Target, a DUF411 domain-containing protein from Arcobacteraceae: MKKLIFISVFASFLSAQNSMMQIYKPVTGTCPQDWIKEMTKEVKEVNVVSLMNVKNLKKEIGIPKEIQSCNTSIIDDYVFEGNVPARAIKDFFKRKPKNAIGLSLPAYENEKSPKTVFVLFEDKTYKIFGKY

Starting binder, an antibody Fv: VH: EVQLVQSGAEVKKPGASVKVSCKASGYTFTDAAIHWVRQAPGQGLEWIGGISPENGFTFYRRKFQGRVTMTADTSTSTVYMELSSLRSEDTAVYYCARLTLSDEAFAYWGQGTLVTVSS VL: DVQVTQSPSSLSASVGDRVTITCRSSESIDDSDEDSYVSWYLHKPGKAPQLLIYEDYLLYSGVPDRFSGSGSGTDFTLTISSLQPEDFATYYCQQQRGLIATFGQGTKVEIK

The two are predicted to dock like this:
Amino acid sequence: MKKLIFISVFASFLSAQNSMMQIYKPVTGTCPQDWIKEMTKEVKEVNVVSLMNVKNLKKEIGIPKEIQSCNTSIIDDYVFEGNVPARAIKDFFKRKPKNAIGLSLPAYENEKSPKTVFVLFEDKTYKIFGKY
Amino acid sequence: EVQLVQSGAEVKKPGASVKVSCKASGYTFTDAAIHWVRQAPGQGLEWIGGISPENGFTFYRRKFQGRVTMTADTSTSTVYMELSSLRSEDTAVYYCARLTLSDEAFAYWGQGTLVTVSS
Amino acid sequence: DVQVTQSPSSLSASVGDRVTITCRSSESIDDSDEDSYVSWYLHKPGKAPQLLIYEDYLLYSGVPDRFSGSGSGTDFTLTISSLQPEDFATYYCQQQRGLIATFGQGTKVEIK
């Protein structure tokens, strides 16, 4: 009884490997193919949707302009704005910070090392999640 | 460093076509759209259109629809803009430009190509 | 097509002056105030345009903080808090709407 419950809880903490990732990108946008290929190693399936107006999606989600990027992705109702490093996504699902709706790697972070990843909360505030 | 290098100046007669090239370097060519902007003598900047090299998707300002064709050659990382049925008012400096990584503004510009249309 | 109008068309100013340039768009049908995307460029003869401000108020990398952008909806403003000798140029606003970019007619900032 306790062993079976513990195993189930453990499996749900470990990764998004059994989940689908929906990637929304602009038809004209700068969305590096290498990052998309990296995501295919992290989830069960990657589905890419090109939109004429990705900015409307970001507004509906409530992603602050200061931390926006090119693409917007969804895994299990969590939002991943920009080319969020795979390790950051794994860490997010291990920890699942209270009231968090996802992570962001802002566009200006794409060429930095280390990259500063932000956590976005339900109240649309954000703070540093980690450096990767 | 991102660089956009354009082909040299052209002199054309009315009714002819011109094809201007824009060679990109310093980034993955298929990651970003290339746009074209012109400036006629004594005038402001005028956007023409753009192309996504990833899939060849083109989008043109209505004024130029039917006269402009943009193409991309991924093997040479080069975009081409061809403008047909030239008129004297097409005399301008033609710039290629690339958006920021978030598709928000033209951060990178070519050096410009003067196209002169005269009899 | 959207028309974008800058004001003034030209101005004369001295080093150290505060300069304000406005940019108005003729349409906002599919745009809300939060969806308007305005960028600002500096352009000198014989050179390519230089990006200053994007997304209405965000300062582009390497641009001095004497430049600032503000506004929403159809009305946008570029401010130069203390004009420097290198700032005498023509300034363009550019509105993005969907895939279409539209430039204002330009504002020439000249030395007094």

The site consists mostly of loops, including Val27 to Pro32, Lys65 to Cys70 and Ala107 to Glu109, along with a helix carrying Lys55, Asn56 and Lys59. Target residues have no prefix, while the binder's heavy and light chains are marked H: and L:, each numbered sequentially.

All structures here are computer models, and all binding effects are predicted from them, not measured. Each variant is made from and compared with the parent, the best design so far.

## Variant 1

The starting binder has no reliable placement on the target, so its contacts are unknown. Is H:Leu101 to Lys, with L:Tyr57 to Gln, harmful or helpful? Harmful, the prediction says. The variant is not reliably placed either, so contacts offer no explanation, and the parent stays.

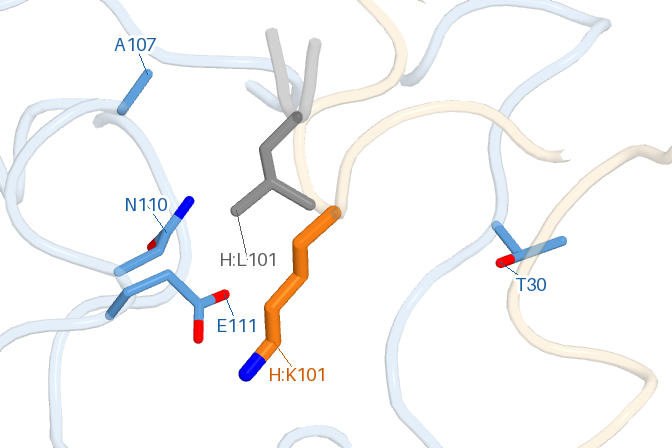
H:Leu101 to Lys, with the old side chain gray, the new one orange and target Thr30, Ala107, Asn110 and Glu111 blue. The close-ups each come from a single predicted structure, whose polar contacts are dashed; the text counts only contacts that most of the models share.

## Variant 2

What happens to affinity when H:Phe57 to Met and L:Tyr37 to Phe are introduced? Predicted affinity falls. One mutation removes an aromatic ring and the other a hydroxyl, but with the pose still uncertain, neither can be tied to a contact. Both are dropped.

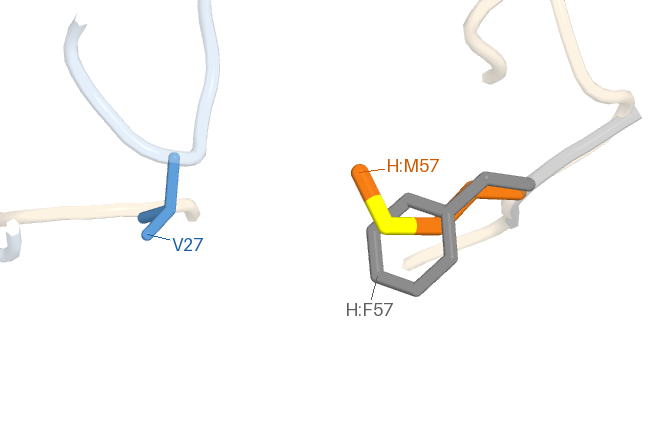
H:Phe57 to Met near target Val27, with the old binder laid onto the new pose.

## Variant 3

Would a variant with L:Glu34 to Gln and L:Tyr57 to Lys bind less well than the parent? Yes, it is expected to. The light chain becomes more positive, but no dependable pose shows whether charge matters. The starting design remains the parent.

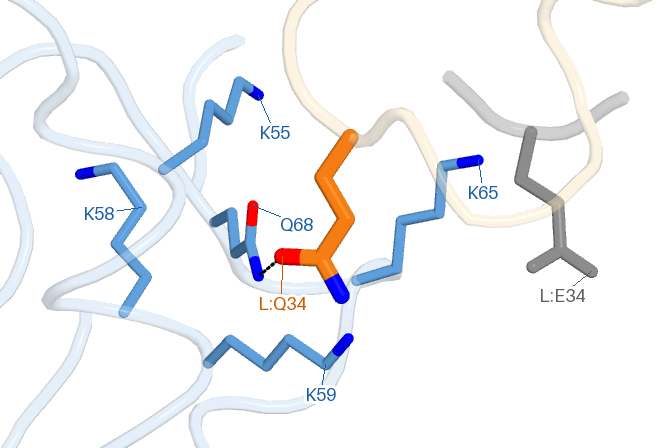
L:Glu34 to Gln with target Lys55, Lys58, Lys59, Lys65 and Gln68, the old binder laid onto the new pose.

## Variant 4

With H:Ala32 to Phe and L:Arg97 to Lys, does the binder hold more tightly or more loosely? More tightly, as modelled, and this becomes the parent.

A credible pose now appears, in which H:Phe32 grazes Thr30 and L:Lys97 makes no lasting target contact. The larger ring may help seat the first heavy-chain loop, though the two effects cannot be separated.

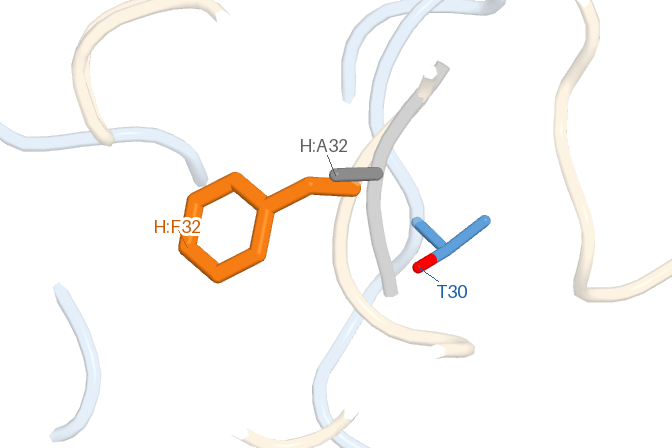
H:Ala32 to Phe beside target Thr30.

## Variant 5

H:Phe57 brushes Val27, while H:Ser102 rests against Ser69 and hydrogen-bonds through its backbone to Lys55. What is the effect of H:Phe57 to Met with H:Ser102 to Ile? Favourable: predicted binding improves, and both carry forward.

H:Met57 still only brushes Val27, and H:Ile102 keeps Ser69 but loses the Lys55 bond. H:Leu101 gains packing and a backbone hydrogen bond with Glu109, while the salt bridge from H:Glu54 to Lys25 disappears. Branched isoleucine may reposition the third heavy-chain loop.

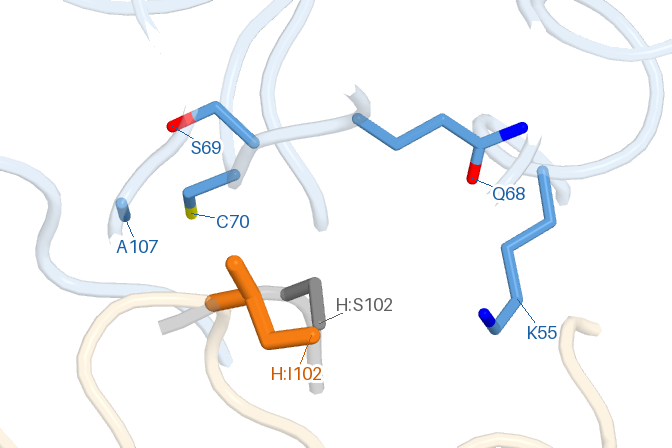
H:Ser102 to Ile with target Lys55, Gln68, Ser69, Cys70 and Ala107.

## Variant 6

H:Leu101 lies against Ala107 and Glu109, bonding to the latter through its backbone, and H:Ile102 meets Ser69. How does H:Leu101 to Pro with H:Ile102 to Ser look for binding? Very poor: computed binding deteriorates sharply, and the parent stays.

The pose becomes uncertain. An earlier design holds a pose with H:Ser102, so suspicion falls on proline, which restricts the backbone and has no amide hydrogen to donate.

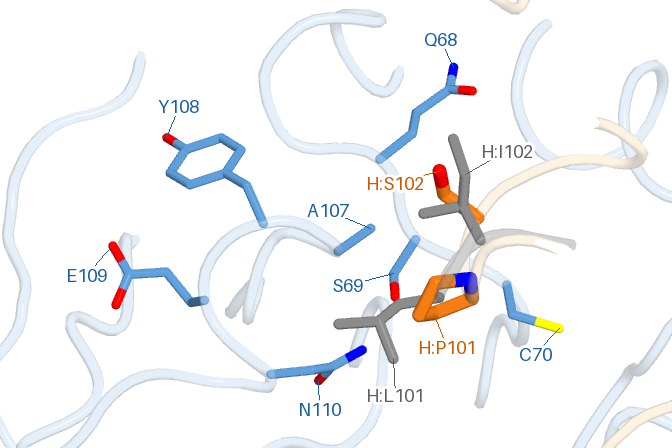
H:Leu101 to Pro and H:Ile102 to Ser with target Gln68 through Cys70 and Ala107 through Asn110.

## Variant 7

H:Tyr108 touches and hydrogen-bonds to Glu109, and L:Tyr57 leans on Lys65. Is H:Tyr108 to Phe, with L:Tyr57 to Arg, harmful or helpful? Very harmful, by prediction, and neither is kept.

No reliable pose remains. Phenylalanine lacks the hydroxyl that can bond to a carboxylate, and arginine brings positive charge toward a lysine. Either could be responsible.

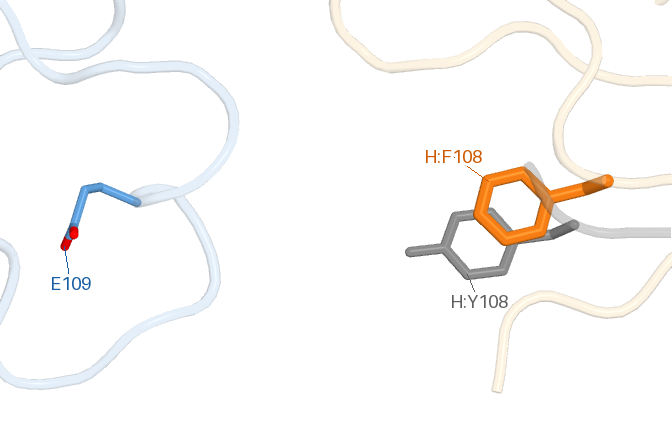
H:Tyr108 to Phe beside target Glu109.

## Variant 8

H:Asp31 sits against Pro32 and bonds through its backbone to Thr30, while H:Arg98 just reaches Glu109. What happens to affinity with H:Asp31 to Leu and H:Arg98 to Leu? Predicted affinity falls steeply, so the parent stays.

The binder loses its defined placement. Two charged residues become hydrophobic, which may sacrifice attraction to Glu109 or disturb the shapes of the loops.

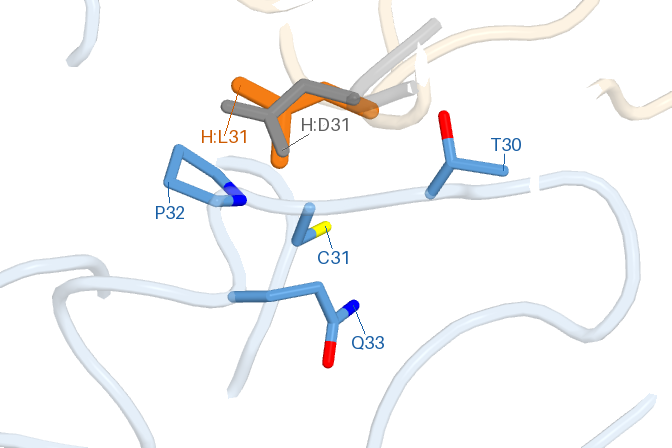
H:Asp31 to Leu with target Thr30 through Gln33, the variant laid onto the earlier design's pose.

## Variant 9

L:Ser36 lightly touches Lys55, and L:Tyr57 lies against Lys65. Would L:Ser36 to Arg with L:Tyr57 to Leu bind less well than the parent? Yes, far less well in the model, and both are discarded.

Again the pose is unresolved. Arginine may be repelled by Lys55, and leucine may be a poor substitute for a flat ring against Lys65.

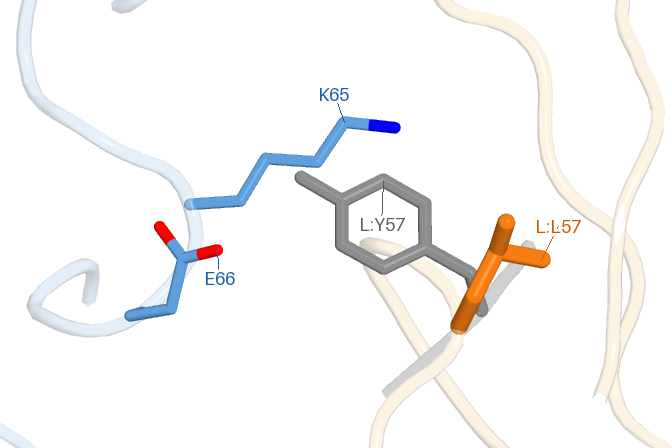
L:Tyr57 to Leu with target Lys65 and Glu66, the variant laid onto the earlier design's pose.

## Variant 10

L:Asp35 lies along Met52 through Lys55, hydrogen-bonding to the target backbone, and L:Gly98 skims Thr28 and Met52. Do L:Asp35 to Trp and L:Gly98 to Tyr make binding tighter or looser? Looser, according to the prediction, so the parent stands.

Neither aromatic residue finds a steady partner, and L:Glu34 loses Met52, although H:Glu54 regains Lys25. The large rings may not fit where the small residues sit.

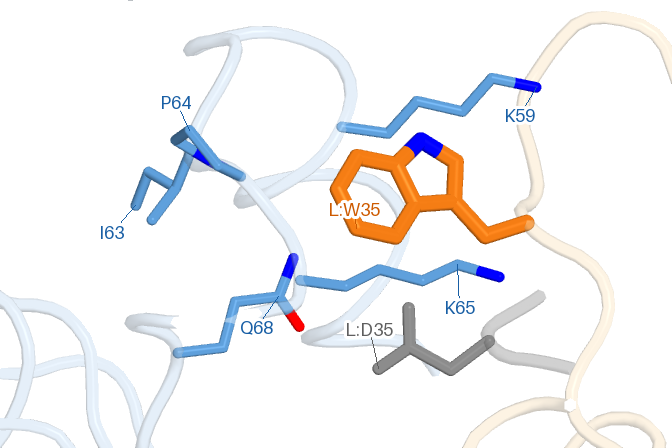
L:Asp35 to Trp with target Lys59, Ile63, Pro64, Lys65 and Gln68, the old binder laid onto the new pose.

## Variant 11

H:Leu99 has no consistent target contact, whereas H:Leu101 engages Ala107 and Glu109. How would you characterise H:Leu99 to Pro with H:Leu101 to Met? Favourable: modelled binding improves, giving a new parent.

H:Pro99 also stays off the target, and H:Met101 keeps only Ala107. Elsewhere H:Ser52 gains packing and a hydrogen bond with Thr28, and H:Glu54 pairs with Lys25, while H:Asp31 and H:Asp103 lose hydrogen bonds. The benefit may be indirect, through a reshaped loop.

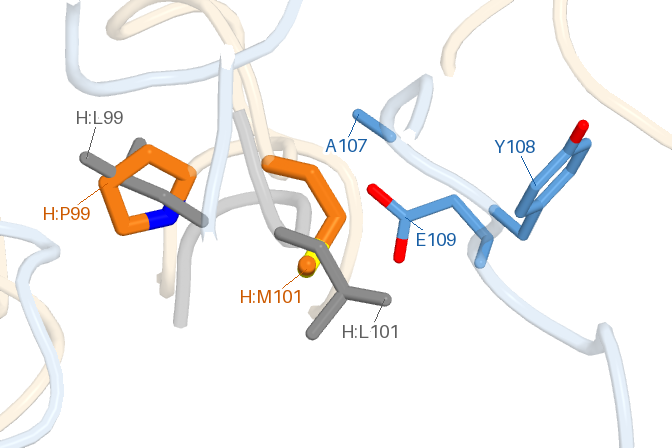
H:Leu101 to Met and H:Leu99 to Pro with target Ala107, Tyr108 and Glu109.

## Variant 12

H:Phe32 now presses against Thr30, and H:Met57 against Val27. How does H:Phe32 to Val with H:Met57 to Phe look? Poor: predicted binding deteriorates, and the parent is retained.

Both contacts fade to a light touch, and the links from H:Ser52 to Thr28 and H:Glu54 to Lys25 vanish. Valine may be too short to fill the ring's space, though its effect is not isolated.

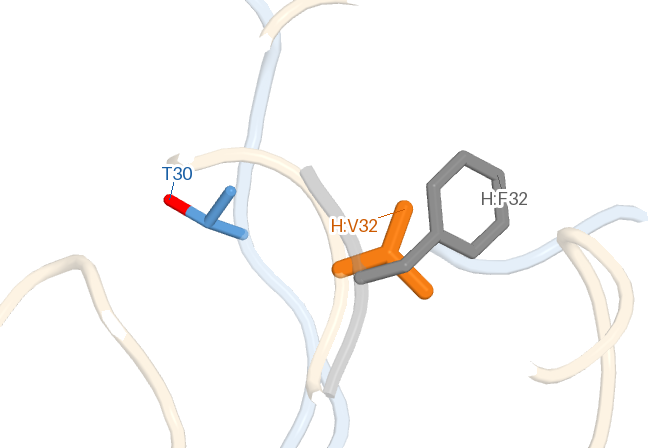
H:Phe32 to Val beside target Thr30.

## Variant 13

H:Met57 contacts Val27, while H:Glu104 touches and hydrogen-bonds to Thr28. Is H:Met57 to Phe, with H:Glu104 to Ser, harmful or helpful? Helpful, the model suggests, and both carry forward.

H:Phe57 rests on Val27, and H:Ser104 only grazes Lys55. Neighbouring H:Asp103 gains hydrogen bonds to Thr28 and Thr30 and packing against Pro26, although L:Glu55 loses its salt bridge to Lys65. The small, neutral serine plausibly lets the aspartate take over at Thr28. Each direction of the swap at H:57 has accompanied both a gain and a loss, suggesting that the partner mutations matter more.

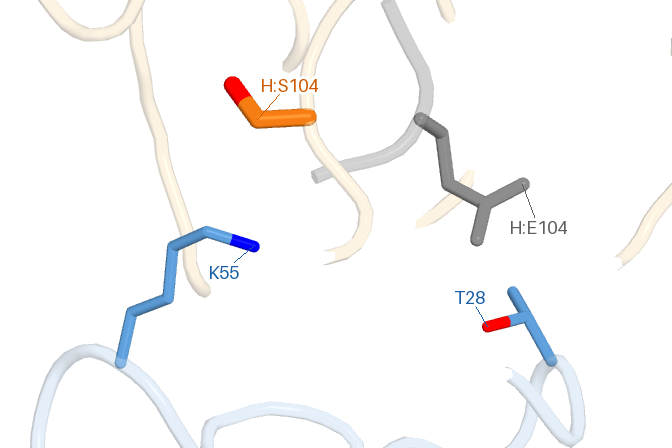
H:Glu104 to Ser with target Thr28 and Lys55.

## Variant 14

H:Phe59 sits against Thr28. What happens to affinity when H:Phe59 to Leu is introduced alone? Computed affinity drops sharply, so phenylalanine stays.

H:Leu59 makes no steady contact. L:Leu99 picks up Thr28, but H:Phe32 loses Thr30, and hydrogen bonds from H:Asp31 to Cys31 and H:Ser52 to Thr28 break. Hydrophobicity alone seems insufficient: the broad ring probably positions this target loop for several partners.

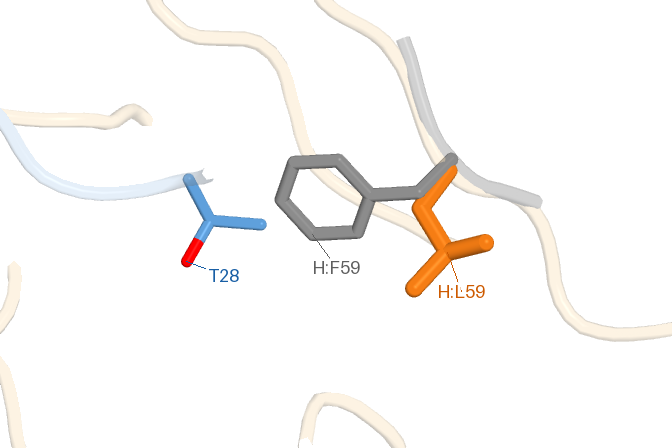
H:Phe59 to Leu beside target Thr28.

## Variant 15

H:Phe59 meets Thr28, while H:Asp103 touches Pro26 and hydrogen-bonds to Thr28, Thr30 and, through its backbone, Lys55. Would H:Phe59 to Val with H:Asp103 to Leu bind less well? Yes, predicted binding is far weaker, and both are rejected.

H:Val59 loses Thr28, and H:Leu103 lies against Pro26 and Cys70 without those hydrogen bonds. Losing the ring is already costly in variant 14, so the aspartate's share is uncertain.

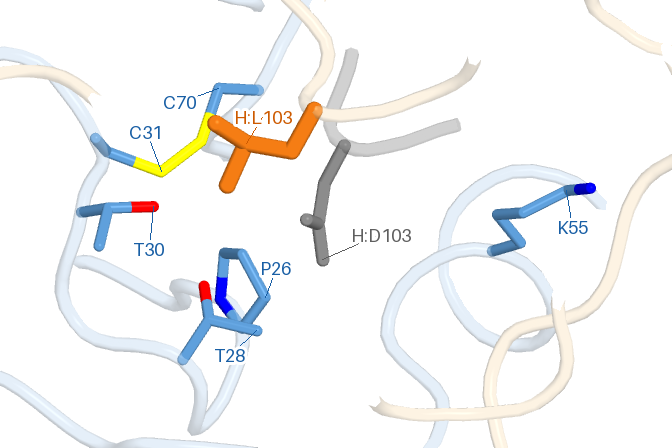
H:Asp103 to Leu with target Pro26, Thr28, Thr30, Cys31, Lys55 and Cys70.

## Variant 16

L:Asp35 lies along Asn53 through Lys55 and hydrogen-bonds to the backbone of Val54, Lys55 and Asn56. With L:Asp35 to Val, does the binder hold more tightly or more loosely? More tightly, as predicted, and the mutation is kept.

L:Val35 nestles against Lys55, Asn56 and Lys59, its backbone bonding to Asn56, and H:Met101 gains contact with target Tyr108. Compact valine probably suits the hydrocarbon stems of the lysines, costing less to bury than aspartate and needing less room than tryptophan.

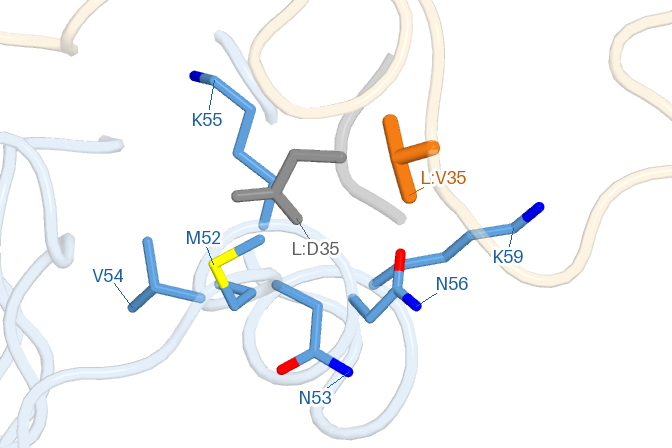
L:Asp35 to Val with target Met52 through Asn56 and Lys59.

## What the target wants

Variant 16 is the best design overall, with far better predicted binding than the start. It carries H:Ala32 to Phe, H:Leu99 to Pro, H:Leu101 to Met, H:Ser102 to Ile, H:Glu104 to Ser, L:Asp35 to Val and L:Arg97 to Lys.

Its sequence: VH: EVQLVQSGAEVKKPGASVKVSCKASGYTFTDFAIHWVRQAPGQGLEWIGGISPENGFTFYRRKFQGRVTMTADTSTSTVYMELSSLRSEDTAVYYCARPTMIDSAFAYWGQGTLVTVSS VL: DVQVTQSPSSLSASVGDRVTITCRSSESIDDSDEVSYVSWYLHKPGKAPQLLIYEDYLLYSGVPDRFSGSGSGTDFTLTISSLQPEDFATYYCQQQKGLIATFGQGTKVEIK

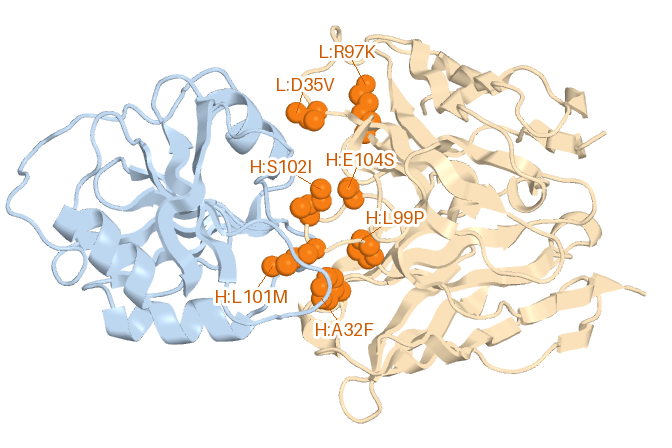
The whole final complex, with the target pale blue, the binder pale orange and side chains that differ from the start as orange spheres.

Around Thr28 and Thr30, the predictions favour aromatic packing beside short polar groups. H:Phe59 has the clearest support, with H:Phe32 also packing and H:Ser52 and H:Asp103 supplying hydrogen bonds, perhaps helped by a small residue at H:104. Either Phe or Met at H:57 can cover Val27. Toward Ser69, Cys70 and Ala107, the favoured design uses hydrophobic H:Met101 and H:Ile102, while H:Arg98 and H:Tyr108 give Glu109 a positive charge and a hydrogen bond.

On the light chain, the predictions favour a compact hydrophobic residue at L:35 against the helix. They also lean toward keeping L:Tyr57 beside Lys65 and Glu66, although its replacements all come paired with other mutations. Acidic L:Glu55, L:Asp56 and H:Glu54 complement Lys55, Lys65 and Lys25, respectively.

The clearest thing to avoid is a smaller aliphatic residue at H:59. With less certainty, since the evidence comes from paired mutations, the predictions also disfavour Pro or Lys at H:101, leucine replacing the charged residues at H:31, H:98 and H:103, bulky rings at L:35 and L:98, and added positive charge facing the target's lysines.